# A helical minibinder against a streptococcal DUF4298 protein

The target was a DUF4298 domain-containing protein from Streptococcus: MNDVKKIQKMEEILNRAETVFMALEESLEEFEQLLPSLMTLFAYYESDEWMRHYRMDEEGQFPQNLARGVLSQDAVYHLMMDYYEVQRTMQELGKARRNT

The starting design was an 83-residue minibinder: PTGEDRRTAREAMARIEELGRRIVGTSDPAEIHELLLQMFRVMEDALQNQPPELVAQIKEVHRKVMPLVYRSQEENRRARAAQ

The site was largely helical. At its centre lay an aromatic and methionine-rich surface formed by target Tyr77, Met80, Met81 and Tyr84, with a charged edge at Glu85 and Arg88. On the other side, the target presented loop residues Gln73 and Asp74 and a patch comprising Tyr45, Trp50, Met51 and Tyr54, bordered by Arg55 and Glu58. The binder covered the site with helices 2 and 3.

All structures and binding changes were computed rather than measured, and reflect how a structure prediction model rated each variant's interface. Each trial was compared with the parent sequence, the best design up to that point, and its edits were carried forward only if predicted binding improved.

## Helix 2 and the central surface

Trial 1 made the edit Phe40→Tyr in helix 2, where the phenylalanine lay against target Tyr77, Met80, Met81 and Tyr84. Predicted binding was unchanged. Tyrosine kept all these neighbours except Tyr84, and its hydroxyl apparently added little.

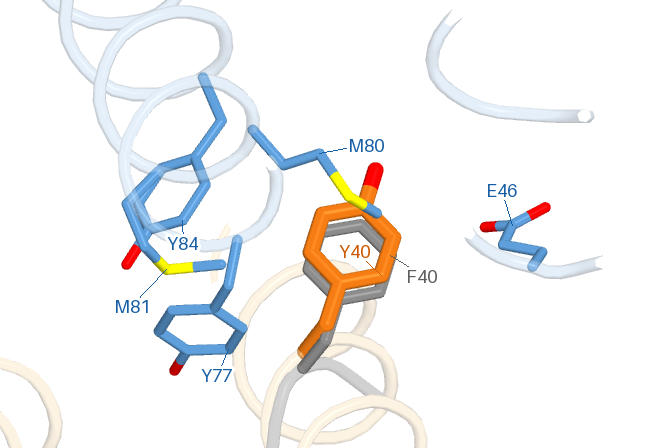
Phe40→Tyr, with the old side chain in gray, the new one in orange, and target residues including Tyr77, Met80, Met81 and Tyr84 in blue. Here and below, any dashes link polar atoms that lie close in one sampled model; the description keeps to bonds found in a majority of the models.

In trial 2, Leu47→Lys replaced a helix 2 residue that touched target Tyr84 and Arg88 and hydrogen-bonded to the latter through its backbone. Predicted binding stayed level. Lysine lost the bond but still met both residues, its long aliphatic stem probably standing in for leucine.

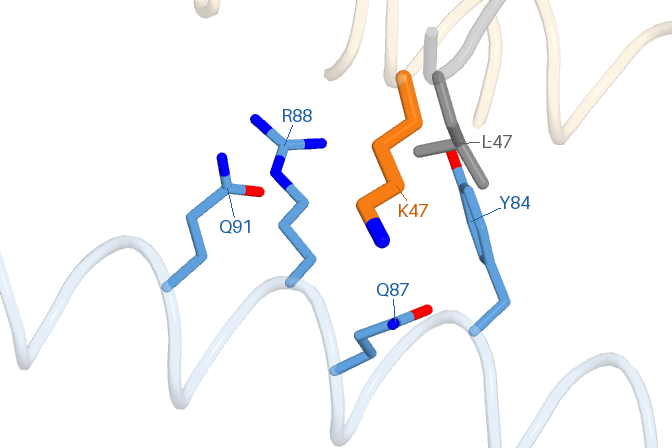
Leu47→Lys beside target Tyr84 and Arg88.

Trial 3, Ala30→Ser + Phe40→Trp, altered a contact with target Met51 early in helix 2 and enlarged the central ring. The pair left predicted binding unchanged. Serine exchanged Met51 for a hydrogen bond to target Arg55, while tryptophan touched the same residues as phenylalanine. The aromatic side chains seemed roughly interchangeable at position 40.

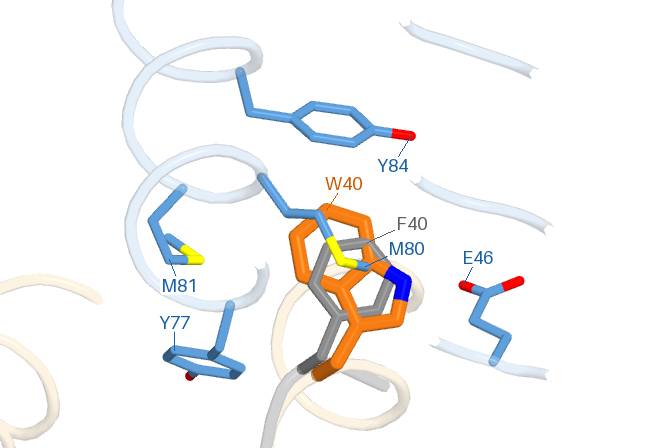
Phe40→Trp among target Tyr77, Met80, Met81 and Tyr84.

Trial 4 combined Met39→Trp + His62→Glu. Both old residues rested on target Tyr77, and the histidine, in helix 3, also hydrogen-bonded to it and touched target Met81. Predicted binding was reduced. The new side chains could not be placed reliably, so crowding by tryptophan and a carboxylate against a nonpolar surface were only possible causes.

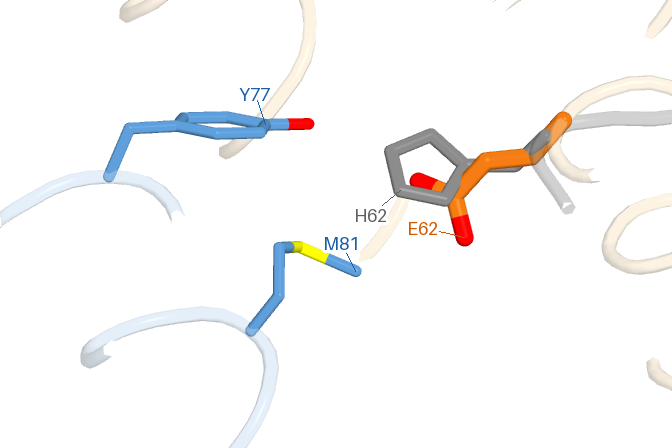
His62→Glu near target Tyr77 and Met81.

Leu37→Val + Met39→Ile + Met43→Val followed in trial 5. The leucine had contacted target Tyr45 and Glu46, and the methionines target Tyr77 and Met81, respectively. These edits reduced predicted binding and left the bound arrangement uncertain. Shorter, β-branched side chains have less reach and suit helices less well, which may have weakened this face of helix 2.

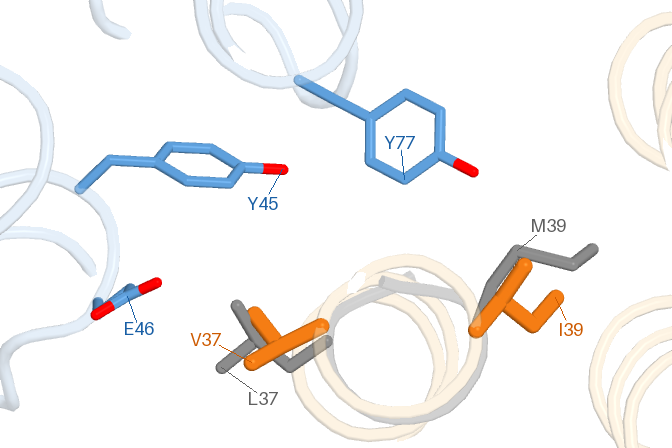
Leu37→Val + Met39→Ile with target Tyr45, Glu46 and Tyr77.

Trial 6, Phe40→Ala, removed the ring that lay across target Tyr77, Met80, Met81 and Tyr84. Predicted binding was greatly improved, and the variant became the parent sequence. Alanine touched only Tyr77, so its own contacts did not explain the gain. Since all three aromatics had behaved alike, a large ring here probably kept the helix from settling against the target.

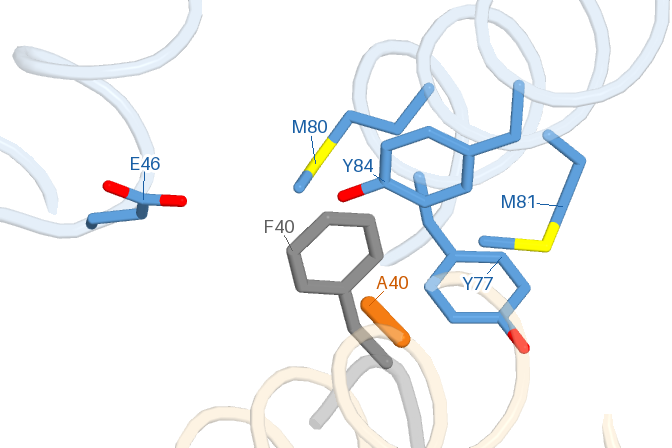
Phe40→Ala facing target Tyr77, Met80, Met81 and Tyr84.

## The Tyr45 patch and the neighbouring helical faces

Trial 7 introduced His33→Met + Tyr70→His. Binder His33, in helix 2, hydrogen-bonded to the backbone of target Tyr45 and nestled against Tyr45, Trp50 and Met51, while binder Tyr70, in helix 3, touched target Asp74. There was no appreciable change in predicted binding. Methionine kept only the packing with Tyr45 and Trp50, and binder Ala30 and Met39 lost contacts. The new histidine hydrogen-bonded to Asp74, perhaps in compensation.

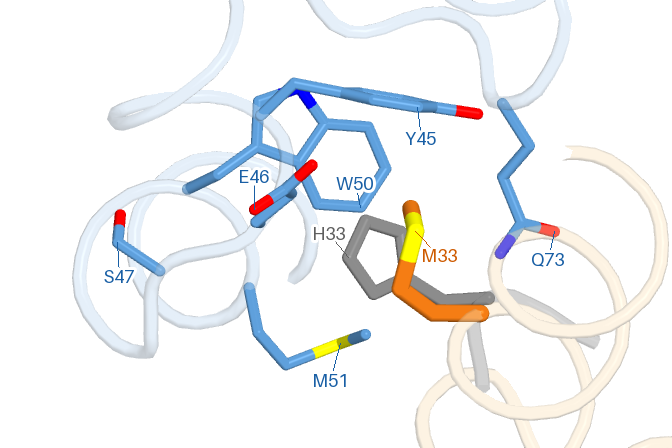
His33→Met near target Tyr45, Trp50 and Met51.

In trial 8, Met43→Phe changed a contact with target Met81. Predicted binding was unchanged, although the ring also reached target Tyr84 and Glu85, and binder Arg77 gained a salt bridge to target Asp74. Broader contact alone seemed insufficient.

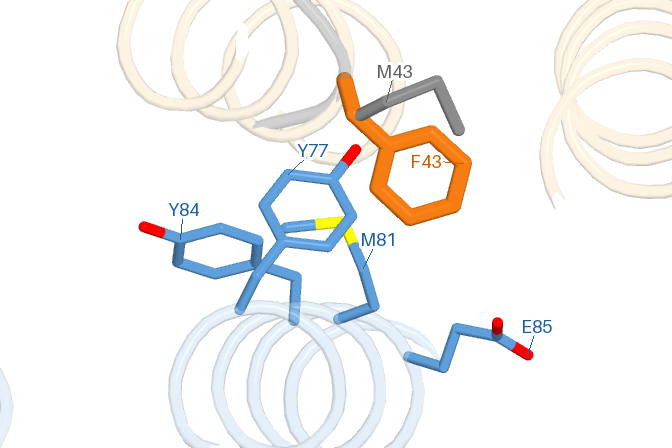
Met43→Phe with target Met81, Tyr84 and Glu85.

Trial 9, Ala30→Leu + His33→Trp + Met39→Trp, enlarged residues facing target Met51, the Tyr45 patch and Tyr77, respectively. Predicted binding was sharply reduced. Yet their contacts survived, binder Trp33 added target Glu46 and Ser47, and binder Met66 reached target His78. The contacts did not account for the loss, though the combined bulk may have strained the fit.

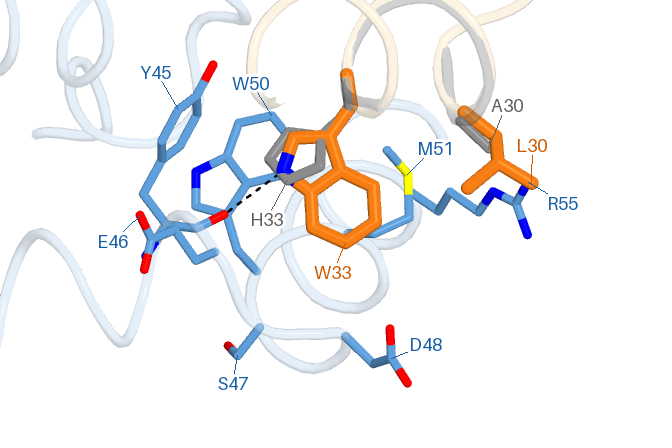
Ala30→Leu + His33→Trp with target Tyr45, Trp50, Met51 and Arg55.

Trial 10 made Glu44→Phe + Leu47→Ser + His62→Trp. The glutamate and leucine had touched target Tyr84, the leucine backbone had bonded to target Arg88, and the histidine to target Tyr77. A large reduction in predicted binding followed, with no dependable placement of the new residues. Both variants lacking His62 had fared poorly, suggesting a role for its compact, hydrogen-bonding ring, but neither isolated it.

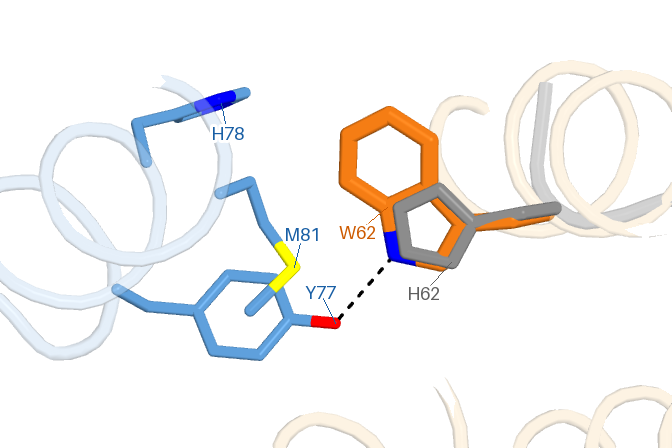
His62→Trp beside target Tyr77, His78 and Met81.

Gly25→Ala, in trial 11, changed a helix 1 residue without any consistent target contact. Predicted binding remained as it was. Alanine found no lasting partner either, as expected of a position outside the interface.

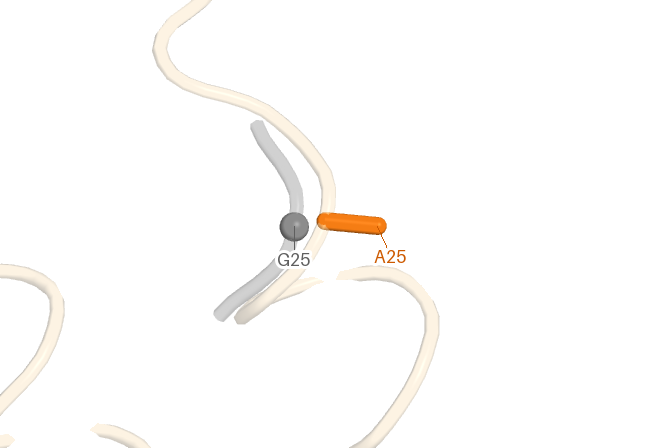
Gly25→Ala, with no target residue near enough to be drawn.

## From the Arg88 edge to the Met51 flank

Trial 12 paired Leu47→Tyr + Val55→Leu. The old leucine lay on target Tyr84 with its backbone bonded to target Arg88, which the valine touched from helix 3. Predicted binding improved, and both edits entered the parent sequence. Tyrosine preserved the backbone bond, spread over target Tyr84, Glu85 and Arg88, and hydrogen-bonded to Glu85, while binder Leu55 stayed against Arg88. A ring with a polar tip plausibly suited this partly aromatic, partly charged edge, although neither edit was tested alone.

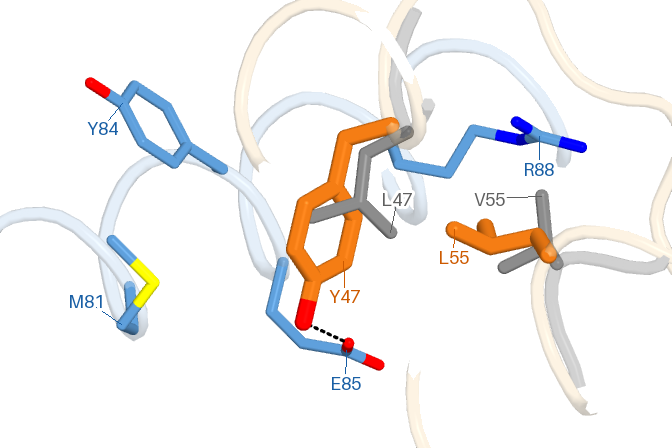
Leu47→Tyr + Val55→Leu with target Tyr84, Glu85 and Arg88.

In trial 13, Pro29→Met + Ala40→Tyr replaced the alanine on target Tyr77 and a proline at the start of helix 2, which touched target Tyr54 and made a backbone hydrogen bond to target Gln73. Predicted binding was greatly reduced. Methionine touched both of the proline's partners without the bond, and binder Asp28 lost its salt bridge to target Arg55. Tyrosine regained the broad central contacts, and binder Glu44 gained a hydrogen bond to target Tyr84. Given trial 6, renewed bulk at position 40 was a likely cause, though losing proline may have contributed.

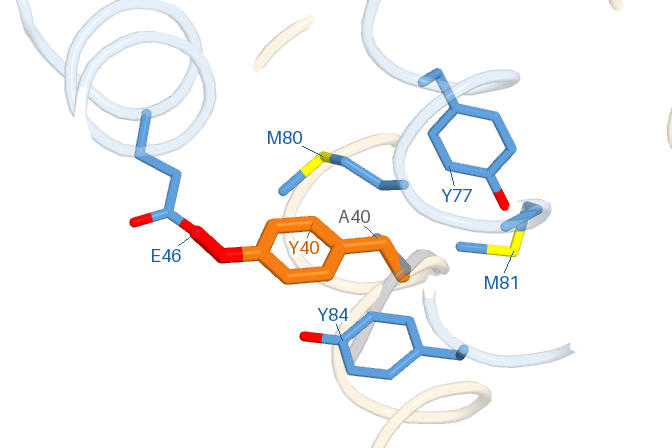
Ala40→Tyr among target Tyr77, Met80, Met81 and Tyr84.

Trial 14, His33→Leu + Gln50→Trp, changed the histidine on the target's Tyr45 patch and a loop residue whose backbone bonded to target Arg88. Predicted binding held steady. Leucine retained the packing without the bond to Tyr45, suggesting that this bond was dispensable. Tryptophan kept the link to Arg88, which needed only its backbone.

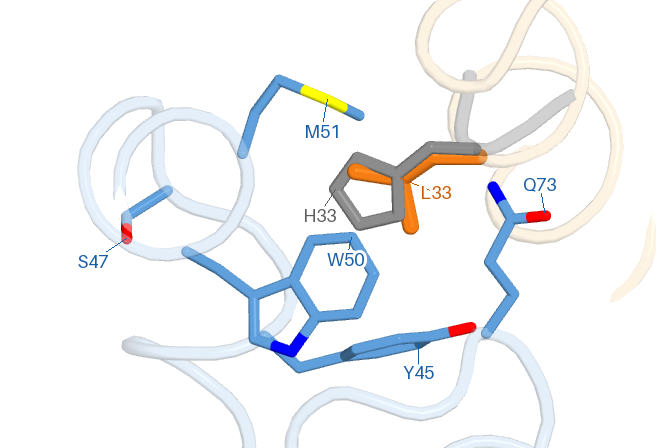
His33→Leu against target Tyr45, Trp50 and Met51.

Ala30→Glu, in trial 15, put a charge where alanine had touched target Met51. The edit left predicted binding unchanged. Glutamate kept that contact and formed a salt bridge with target Arg55, which binder Pro29 now also touched. The cost of stripping water from the charges may have cancelled their attraction.

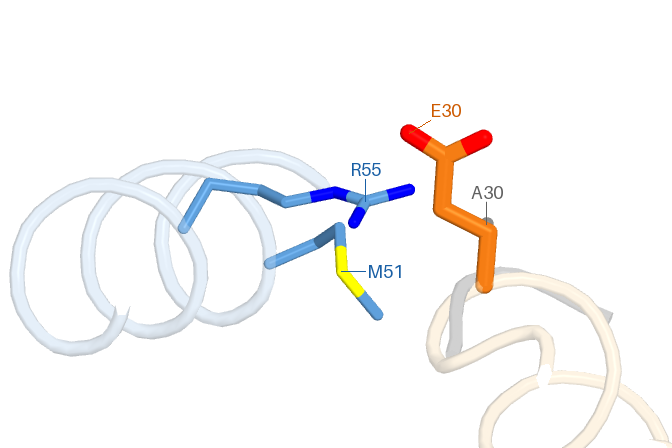
Ala30→Glu with target Met51 and Arg55.

## The Gln73 loop and the charged rims

Trial 16 combined Pro29→Arg + His33→Thr + Glu44→Trp. On the target, the proline had engaged Tyr54 and Gln73, the histidine the Tyr45 patch, and the glutamate Tyr84. Predicted binding was reduced. Arginine paired with target Glu58 but approached the like charge of target Arg55, whose bridge to binder Asp28 disappeared. Threonine bonded to target Gln73 but gave up Tyr45 and Trp50, and tryptophan extended to target Gln87. Repulsion and lost packing may have outweighed the additions.

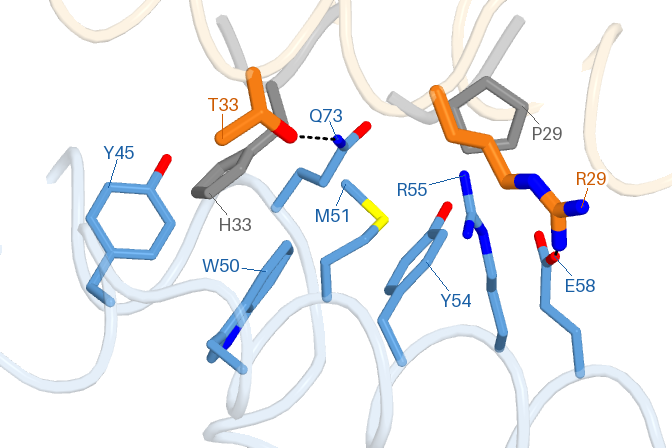
Pro29→Arg + His33→Thr with target Tyr45, Tyr54, Arg55, Glu58 and Gln73.

Trial 17 made Glu44→Arg + Gln73→Leu + Arg80→Lys. Binder Glu44 touched target Tyr84; in helix 3, binder Gln73 met the target's own Gln73, and binder Arg80 formed a salt bridge with target Glu58. Together the edits improved predicted binding, and all joined the parent sequence. Arginine stayed on Tyr84, leucine covered target Gln73 and Asp74, and lysine both packed and paired with Glu58. Binder Pro29 and Leu36 lost their links to target Gln73. Added packing along helix 3 may have helped, but the individual contributions were unresolved.

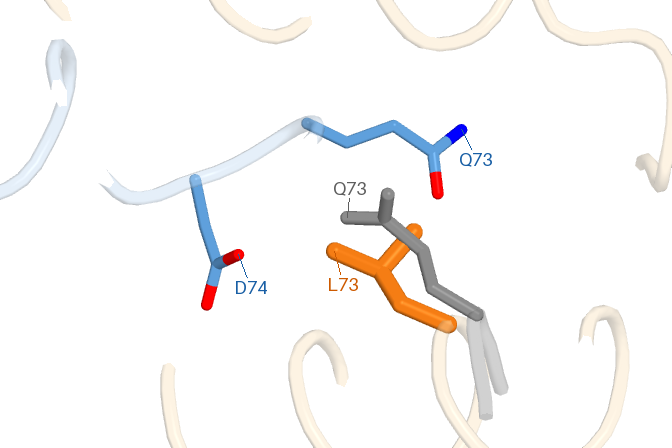
Binder Gln73→Leu beside target Gln73 and Asp74.

In trial 18, Ile32→Thr + Gln50→Leu + Leu55→Tyr replaced a helix 2 residue that grazed target Gln73 and two partners of target Arg88. The result was reduced predicted binding. Threonine settled against target Gln73, binder Pro29 regained its bond there, and both Arg88 contacts persisted. The new tyrosine hydrogen-bonded to target Glu85, while binder Tyr47 lost its hold on that residue and touched target Gln87. The two tyrosines may have competed for one carboxylate.

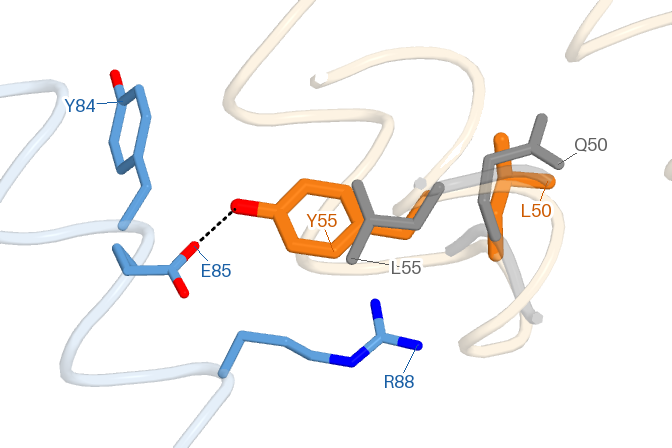
Gln50→Leu + Leu55→Tyr with target Tyr84, Glu85 and Arg88.

## The interface as a whole

The best design came from trial 17 and carried Phe40→Ala + Glu44→Arg + Leu47→Tyr + Val55→Leu + Gln73→Leu + Arg80→Lys. Its predicted binding was greatly improved over the start, and its interface was modelled with confidence.

Its sequence was: PTGEDRRTAREAMARIEELGRRIVGTSDPAEIHELLLQMARVMRDAYQNQPPELLAQIKEVHRKVMPLVYRSLEENRRAKAAQ

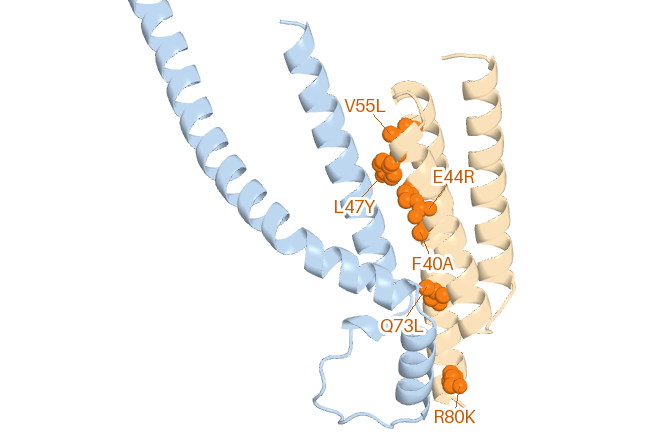
The whole final complex, with the target in pale blue, the binder in pale orange, and side chains that differ from the start as orange spheres.

The predictions most clearly favored a small side chain at binder position 40, opposite target Tyr77. Around that alanine, they favored keeping the flexible nonpolar residues Leu37, Met39 and Met43 and the hydrogen-bonding His62, although this evidence came from combined edits and position 43 also accepted phenylalanine. Binder position 33 tolerated histidine, methionine or leucine, each able to cover target Tyr45 and Trp50.

At the edges, the favored combinations were binder Tyr47 with Leu55 against target Glu85 and Arg88, and binder Arg44, Leu73 and Lys80 against target Tyr84, the Gln73 loop and Glu58, respectively. The predictions disfavored an aromatic residue at binder position 40 and, less certainly, replacing Pro29, adding bulk at 30, 33 and 39 together, or placing a second tyrosine near target Glu85. Extra contacts often brought no predicted benefit, and room at the centre appeared to matter more.